Client: The target is a bacterial YdhG-like domain-containing protein: MADSPSDKIDARIDELGDWRGDTLALIRTLIKKAVPDVTEEWKWRGVPTWYHDGMICTGETYKDKVKVTFAKGASLDDPAGLFNSSLGGNTRRAIDIADGDNLDQDAFMALIRAAVALNAQ

The starting nanobody, numbered sequentially like the target, is: QLQLQESGPGLVKPSETLSLTCTVSGGSVSNGNYFWGWIRQPPGKGLEWIGDIFGLDITKYNPSLENRVTISVDTSKNQFSLKLSSVTAADTAVYYCARMGYRSRPGLNFYVRGQGTLVTVSS

This is the structural model for those sequences.
């Protein structure tokens, strides 16, 4: 039997074993707090992805950062200025999080909720 | 360098509340990406995870203690604290505060811990 997408995300967090795993766990917790019925997926051979009425965002880990890419980020208001990457893209916007960065958790959850609302249109 | 120091009474009477504070230096307790936690070691036994807090208000506690434990943060003093209610002699232990790592399972994953403080529960 294949592991669920949620099981694969659990395994990735444990395998990372460092601040990137901690950050991915935080992002996942905030997404679930904002959208209790969110669907978790494991796409493109290893990308944690969150869905509700369409794709919300992905959570990729790199050597020096965790990148949260909003599928429709260009169409979202970002009053707190969280987006700091992929700023030139037609549709996507991203939040790059480095070790020691302090993510505005309320603002992040507001972006997640806005993405869900956009998907529902 | 991040440093952590426990403080609080070393002697607590049965049925009362054990209260400890961890002072953080070389870093900020307000860092929402960090997990601030408490662990303890009863005499002659292994380390036991008590709980941790992140995002200033999101807590996870050891199920065996959860009814008696509160962990909180005071950003103005750069501190976080432990309250353990209704203590008995079984709560006698060396208590450590720590910056914890987060895993899919709660456990003894920490990056930095304090030197520890002995708390004795005795009449």
């Amino acid at each position: 039997m294949a592991d669920s997408p949620s099981d694969k995300i659990d395994a990735r967090i444990d395998e990372l074993g460092d601040w990137r795993g901690d950050t991915l766990a935080l992002i996942r917790t905030l997404i679930k707090k904002a959208v209790p019925d969110v669907t978790e997926e494991w796409k493109w051979r290893g990308v944690p992805t969150w869905y509700h009425d369409g794709m919300i965002c992905t959570g990729e880990t790199y050597k020096d950062k965790v990148k949260v890419t909003f599928a429709k980020g260009a169409s979202l208001d970002d009053p707190a200025g969280l987006f700091n990457s992929s700023l030139g893209g037609n549709t996507r916007r991203a939040i790059d999080i480095a070790d020691g960065d302090n993510l505005d958790q309320d603002a992040f959850m507001a972006l997640i909720r806005a993405a869900v609302a956009l998907n529902a249109q | 360098q991040l440093q952590l120091q426990e403080s609080g009474p070393g002697l607590v009477k049965p049925s009362e509340t054990l209260s400890l504070t961890c002072t953080v230096s070389g870093g900020s307790v307000s860092n929402g990406n960090y997990f601030w936690g408490w662990i303890r070691q009863p005499p002659g036994k292994g380390l036991e995870w008590i709980g941790d807090i992140f995002g200033l208000d999101i807590t996870k506690y050891n199920p065996s203690l959860e009814n008696r434990v509160t962990i909180s943060v005071d950003t103005s003093k750069n501190q976080f604290s432990l309250k353990l209610s209704s203590v008995t002699a079984a709560d006698t232990a060396v208590y450590y505060c720590a910056r914890m790592g987060y895993r899919s399972r709660p456990g003894l994953n920490f990056y930095v811990r304090g030197q520890g403080t002995l708390v004795t529960v005795s009449s």

Consultant: All structures and binding effects discussed here are computed rather than measured.

Client: The binder's Gly101, in CDR3, only grazes target Asp22. Is predicted binding diminished in the Gly101Phe variant?

Consultant: Yes, diminished, so the starting design remains the current lead. No reliable binding arrangement emerges. A phenyl ring may not fit here, or the loop may need glycine's flexibility.

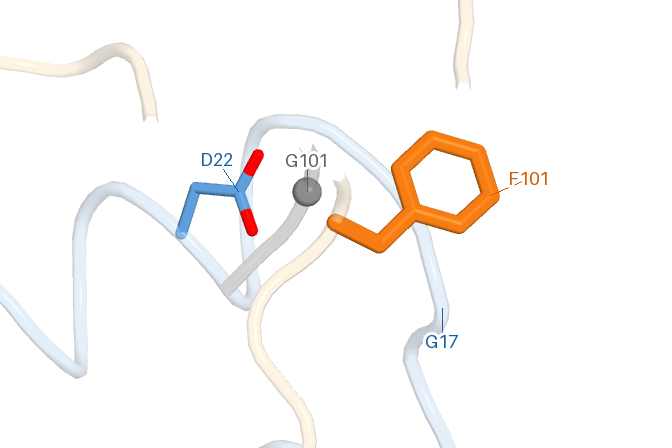
Gly101Phe is shown with the old residue in gray, the new in orange, and target Gly17 and Asp22 in blue. Each close-up shows one of several predicted models, with close polar atoms joined by dashes; the description keeps to bonds found in a majority of the models.

Client: Ile58 in CDR2 brushes target Lys33. Which direction does affinity move with Ile58Tyr?

Consultant: Downward, by prediction, and the binder's placement becomes uncertain. Tyrosine may be too long for this spot, and Ile58 stays.

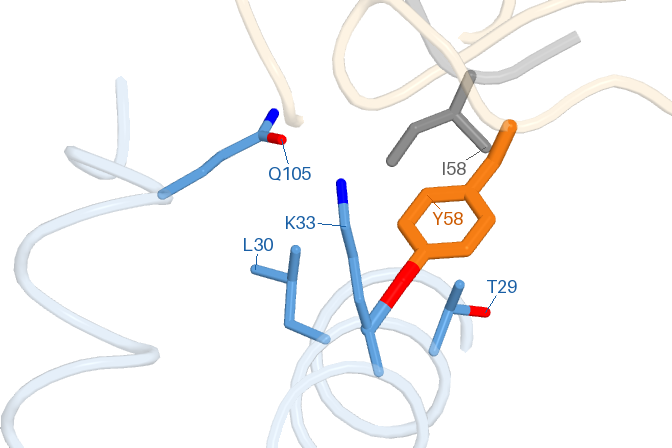
Ile58Tyr is shown with target Thr29, Leu30, Lys33 and Gln105.

Client: Tyr111 in CDR3 rests against target Asp22 and hydrogen-bonds to it. Does Tyr111Trp show enhanced affinity over the current lead?

Consultant: No, computed affinity is diminished, and no dependable complex is found. Tryptophan is bulkier and lacks the hydroxyl that probably suits the Asp22 carboxylate.

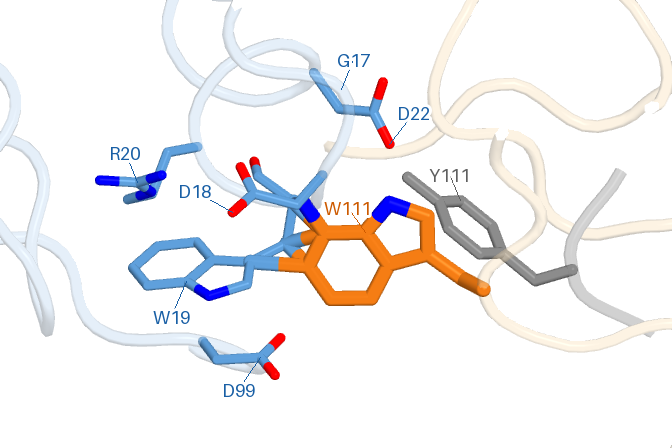
Tyr111Trp is shown with target residues including Asp18, Trp19 and Asp22.

Client: Asn31 in CDR1 lightly contacts target Gly100, Asp101 and Asn102. Suppose Asn31Ile were present. Would this become a poorer binder?

Consultant: No, a better one in the predictions, and it becomes the current lead. Ile31 settles against target Gly100, where the exposed backbone may suit a nonpolar neighbor. Binder Asn33 and Tyr34 gain hydrogen bonds to target Thr23 and Asp99, respectively. Hydrogen bonds are lost between the binder's Gly32 backbone and target Gln105, and between Asn33 and the target's Asp101 backbone.

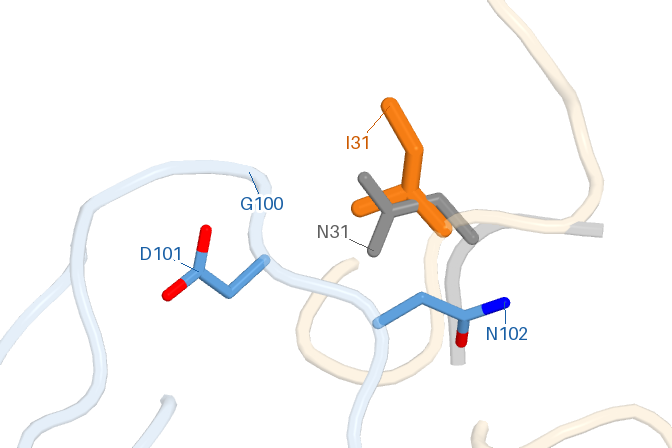
Asn31Ile is shown with target Gly100, Asp101 and Asn102.

Client: Val29 in CDR1 has no consistent contact with the target. Is binding diminished with Val29Thr?

Consultant: Yes, predicted binding is greatly diminished, with no settled placement. Target contacts don't explain this; perhaps valine supports the loop from within, where a hydroxyl is unwelcome.

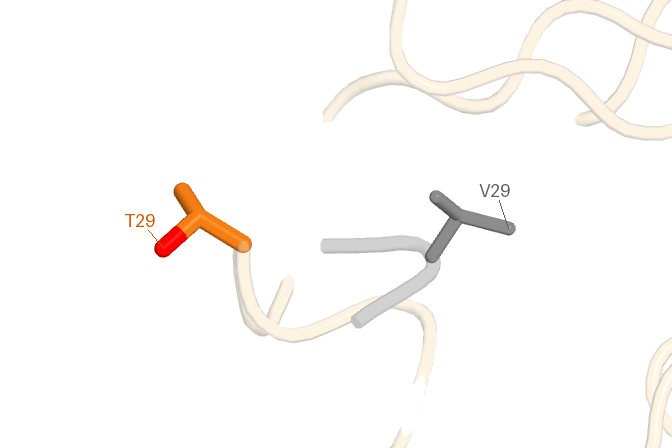
Val29Thr is overlaid on the earlier design's pose, with no target residue close enough to draw.

Client: Binder Ile31 lies against target Gly100, and Phe35 in CDR1 against target Asp22. Which way does affinity move with Ile31Asn and Phe35Tyr together?

Consultant: Sharply downward, as modelled, and the complex is poorly defined. Undoing the helpful isoleucine plausibly contributes, but this design cannot separate the two replacements. Neither is kept.

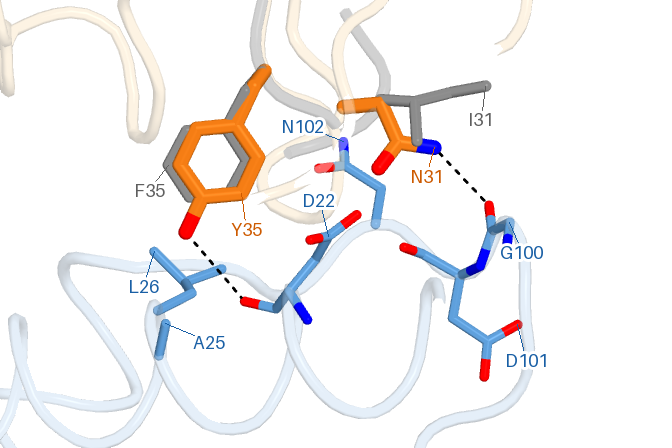
Ile31Asn and Phe35Tyr are shown with target residues including Asp22, Leu26, Gly100 and Asn102.

Client: Met100 in CDR3 just reaches target Asp22. Does Met100Ser enhance affinity over the current lead?

Consultant: No, expected affinity is much diminished, and the binder cannot be placed reliably. So marginal a contact hardly accounts for that. Methionine may brace CDR3 in a way that small, polar serine cannot.

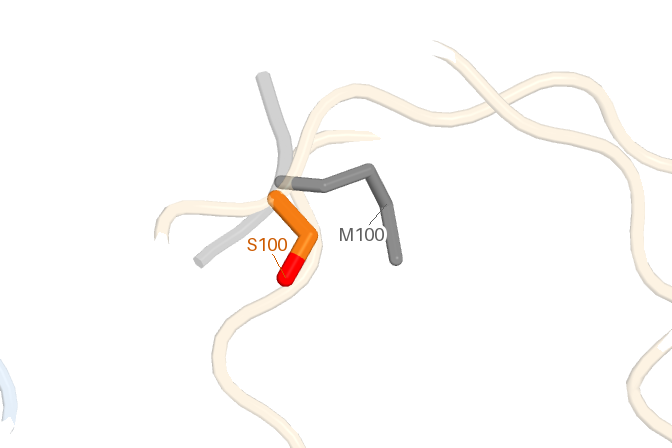
Met100Ser is shown with no target residue near enough to draw.

Client: Gly55 in CDR2 skims target Gln105. Binder Tyr111 now hydrogen-bonds to target Asp22 and the backbone of Asp18 and Trp19, while leaning on both aspartates. Suppose Gly55Ala and Tyr111Asn were present. Would the binder be poorer?

Consultant: Yes, far poorer by prediction, with no trustworthy arrangement. Asparagine may be too short to reach tyrosine's partners, and alanine may strain CDR2, but their separate effects are unknown.

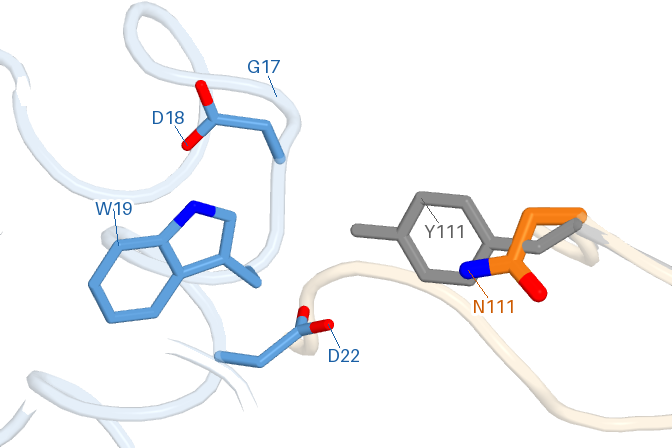
Tyr111Asn is overlaid on the earlier design's pose, with target Gly17, Asp18, Trp19 and Asp22.

Client: Ser104 in CDR3 touches target Asp10 and hydrogen-bonds to Asp14 through both backbone and side chain. Is binding diminished with Ser104Asp?

Consultant: Yes, computed binding is diminished, and the geometry is uncertain. A carboxylate beside those aspartates is probably repelled, and it cannot donate a hydrogen bond as serine's hydroxyl does.

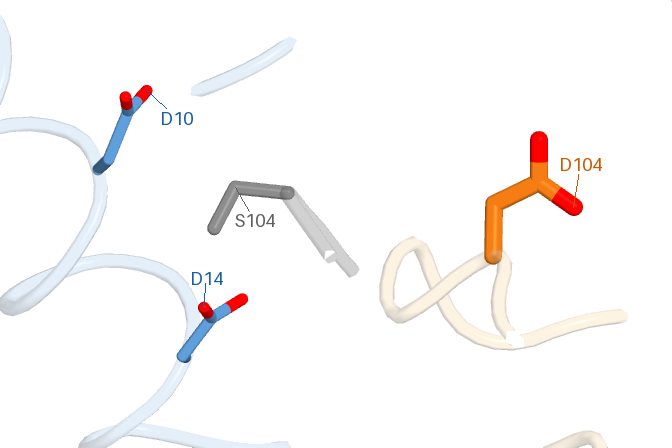
Ser104Asp is overlaid on the earlier design's pose, with target Asp10 and Asp14.

Client: Tyr34 in CDR1 hydrogen-bonds to target Asp99 and sits against Gly100. Which direction does affinity take with Tyr34Gln?

Consultant: Steeply downward in the predictions, with no clear binding mode. Glutamine can form hydrogen bonds, but probably lacks the reach and flat surface that tyrosine offers this target loop.

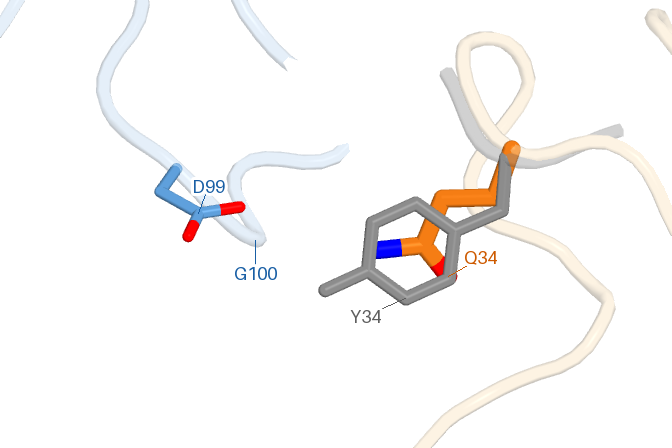
Tyr34Gln is shown with target Asp99 and Gly100.

Client: Starting again from Tyr34 and those contacts, does Tyr34Arg show enhanced affinity over the current lead?

Consultant: No, modelled affinity is diminished, although Arg34 forms a salt bridge with target Asp99. Binder Tyr111 also trades its hydrogen bond to the target's Trp19 backbone for one to the Gly17 backbone. Charge pairing apparently does not make up for the ring's fit against Gly100.

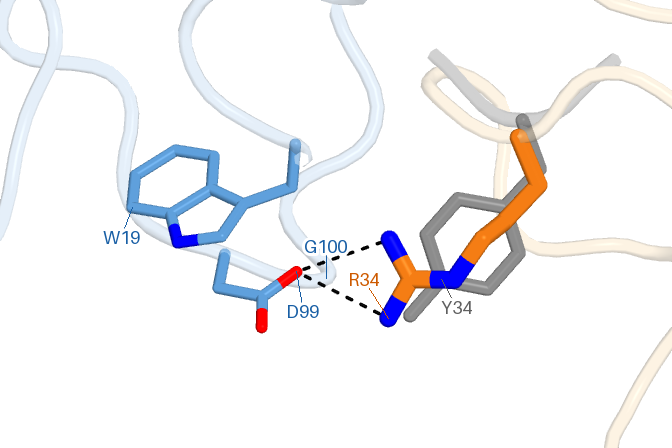
Tyr34Arg is shown with target Trp19, Asp99 and Gly100.

Client: In the current lead, Tyr111 still engages target Asp18, Trp19 and Asp22. Suppose Tyr111Arg were present. Would that make a poorer binder?

Consultant: Yes, a poorer one is predicted. Arg111 forms a salt bridge with target Asp22, rests on Asp18 and hydrogen-bonds to the Gly17 backbone, but the bonds to the Asp18 and Trp19 backbone disappear. As tryptophan also falls short, this site seems to prefer a hydroxyl held on a rigid ring.

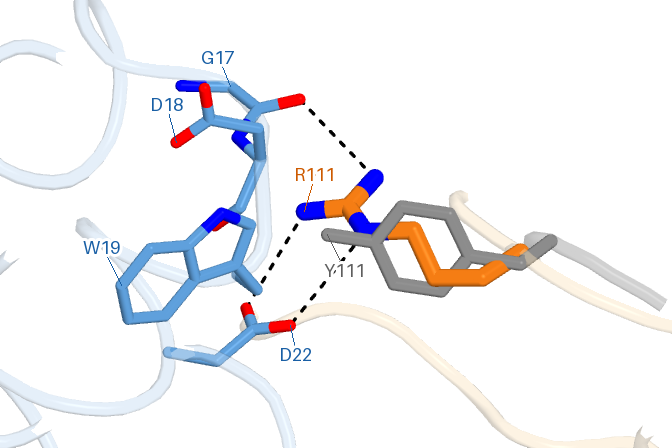
Tyr111Arg is shown with target Gly17, Asp18, Trp19 and Asp22.

Client: Binder Phe35 lies against target Asp22. Is binding diminished with Phe35Tyr alone?

Consultant: Yes, predicted binding is diminished, though less severely than when paired with Ile31Asn. No convincing complex emerges; the added hydroxyl may crowd the site. The current lead still carries only Asn31Ile.

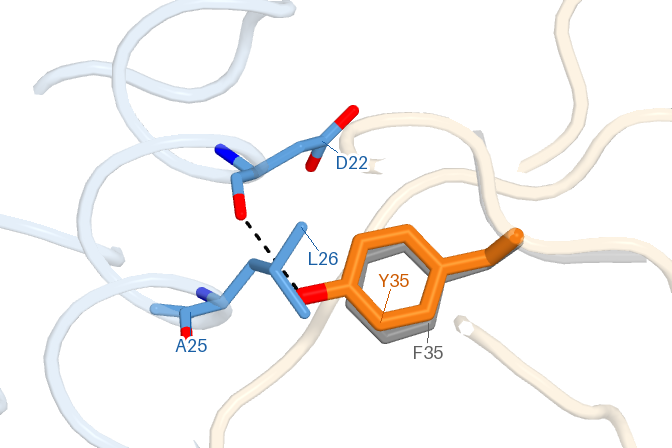
Phe35Tyr is shown with target Asp22, Ala25 and Leu26.

Client: Ser30 in CDR1 makes glancing contact with target Asn102, and Phe35 still meets target Asp22. Where does affinity move with Ser30Asn plus Phe35Ile?

Consultant: Sharply upward, as computed, making this the current lead. Asn30 makes a backbone hydrogen bond to target Asn102, while Ile35 only grazes Asp22. Binder Asn33 now nestles against target Thr23, Phe54 shifts from target Thr29 to Ala25, and Gly55 gains a backbone hydrogen bond to target Gln105. Tyr111 loses its bond to the target's Trp19 backbone. A smaller residue at 35 might let the loops reseat, but neither replacement can be credited alone.

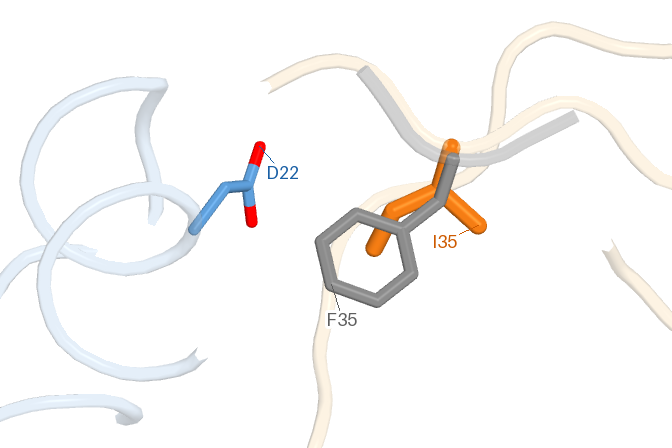
Phe35Ile is shown with target Asp22.

Client: Asn33 in CDR1 both touches and hydrogen-bonds to target Thr23. Does Asn33Ser show enhanced affinity over the current lead?

Consultant: Yes, predicted affinity is greatly enhanced, and the replacement is kept. Ser33 fits against target Thr23 and Leu26 without that hydrogen bond. Binder Ile31 gains contact with target Asn102, Tyr34 gains contact with target Gly100, and Asp57 forms a salt bridge with target Lys33. Binder Asn30 and Gly32 lose their backbone hydrogen bonds to Asn102, and Ile58 leaves target Thr29. The shorter side chain probably allows a closer overall fit.

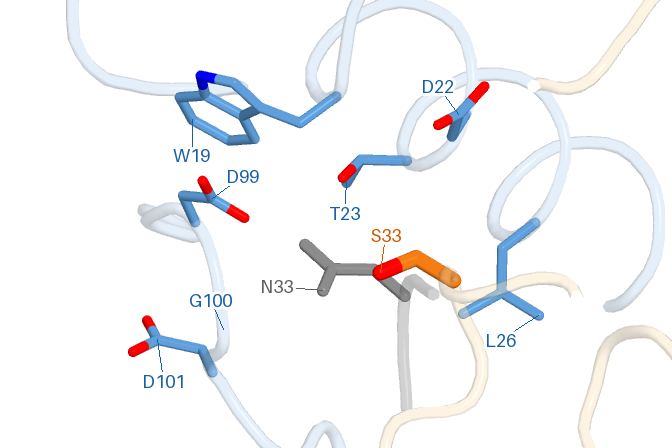
Asn33Ser is shown with target residues including Thr23, Leu26 and Gly100.

Client: Which design is best overall?

Consultant: The one carrying Ser30Asn, Asn31Ile, Asn33Ser and Phe35Ile. Its interface is confidently modelled, and it is predicted to bind far better than the start: QLQLQESGPGLVKPSETLSLTCTVSGGSVNIGSYIWGWIRQPPGKGLEWIGDIFGLDITKYNPSLENRVTISVDTSKNQFSLKLSSVTAADTAVYYCARMGYRSRPGLNFYVRGQGTLVTVSS

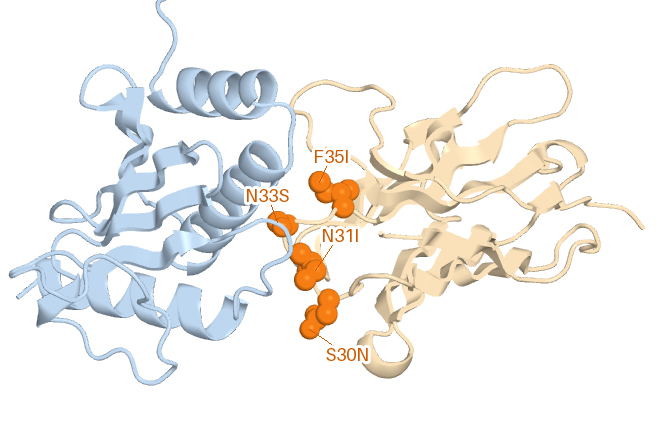
The final complex shows the target in pale blue, the binder in pale orange, and side chains that differ from the start as orange spheres.

Client: What does this target want from a binder?

Consultant: At its acidic residues, the predictions favor neutral hydrogen-bond donors: binder Ser104 for target Asp14, Tyr111 for Asp22 and the Asp18 backbone, and Tyr34 for Asp99. The final design's salt bridge lies elsewhere, between binder Asp57 and target Lys33.

Aromatic rings cover the helical surface, with binder Phe54 on target Ala25 and Leu26, and binder Tyr102 on Ile13, Asp22 and Ala25, though no replacement tests either ring or Asp57. The binder's Gly55 backbone holds target Gln105. In CDR1, the predictions favor nonpolar isoleucine at 31 against target Gly100 and Asn102, small serine at 33 against Thr23 and Leu26, and Asn30 with Ile35 as a pair.

They disfavor added bulk at binder positions 35, 58, 101 and 111, a negative charge at 104, and glutamine at 34. Arginine is a poorer choice than tyrosine at 34 or 111, even with a salt bridge. They also favor keeping Val29 and Met100, which scarcely meet the target but may hold the binding loops in shape.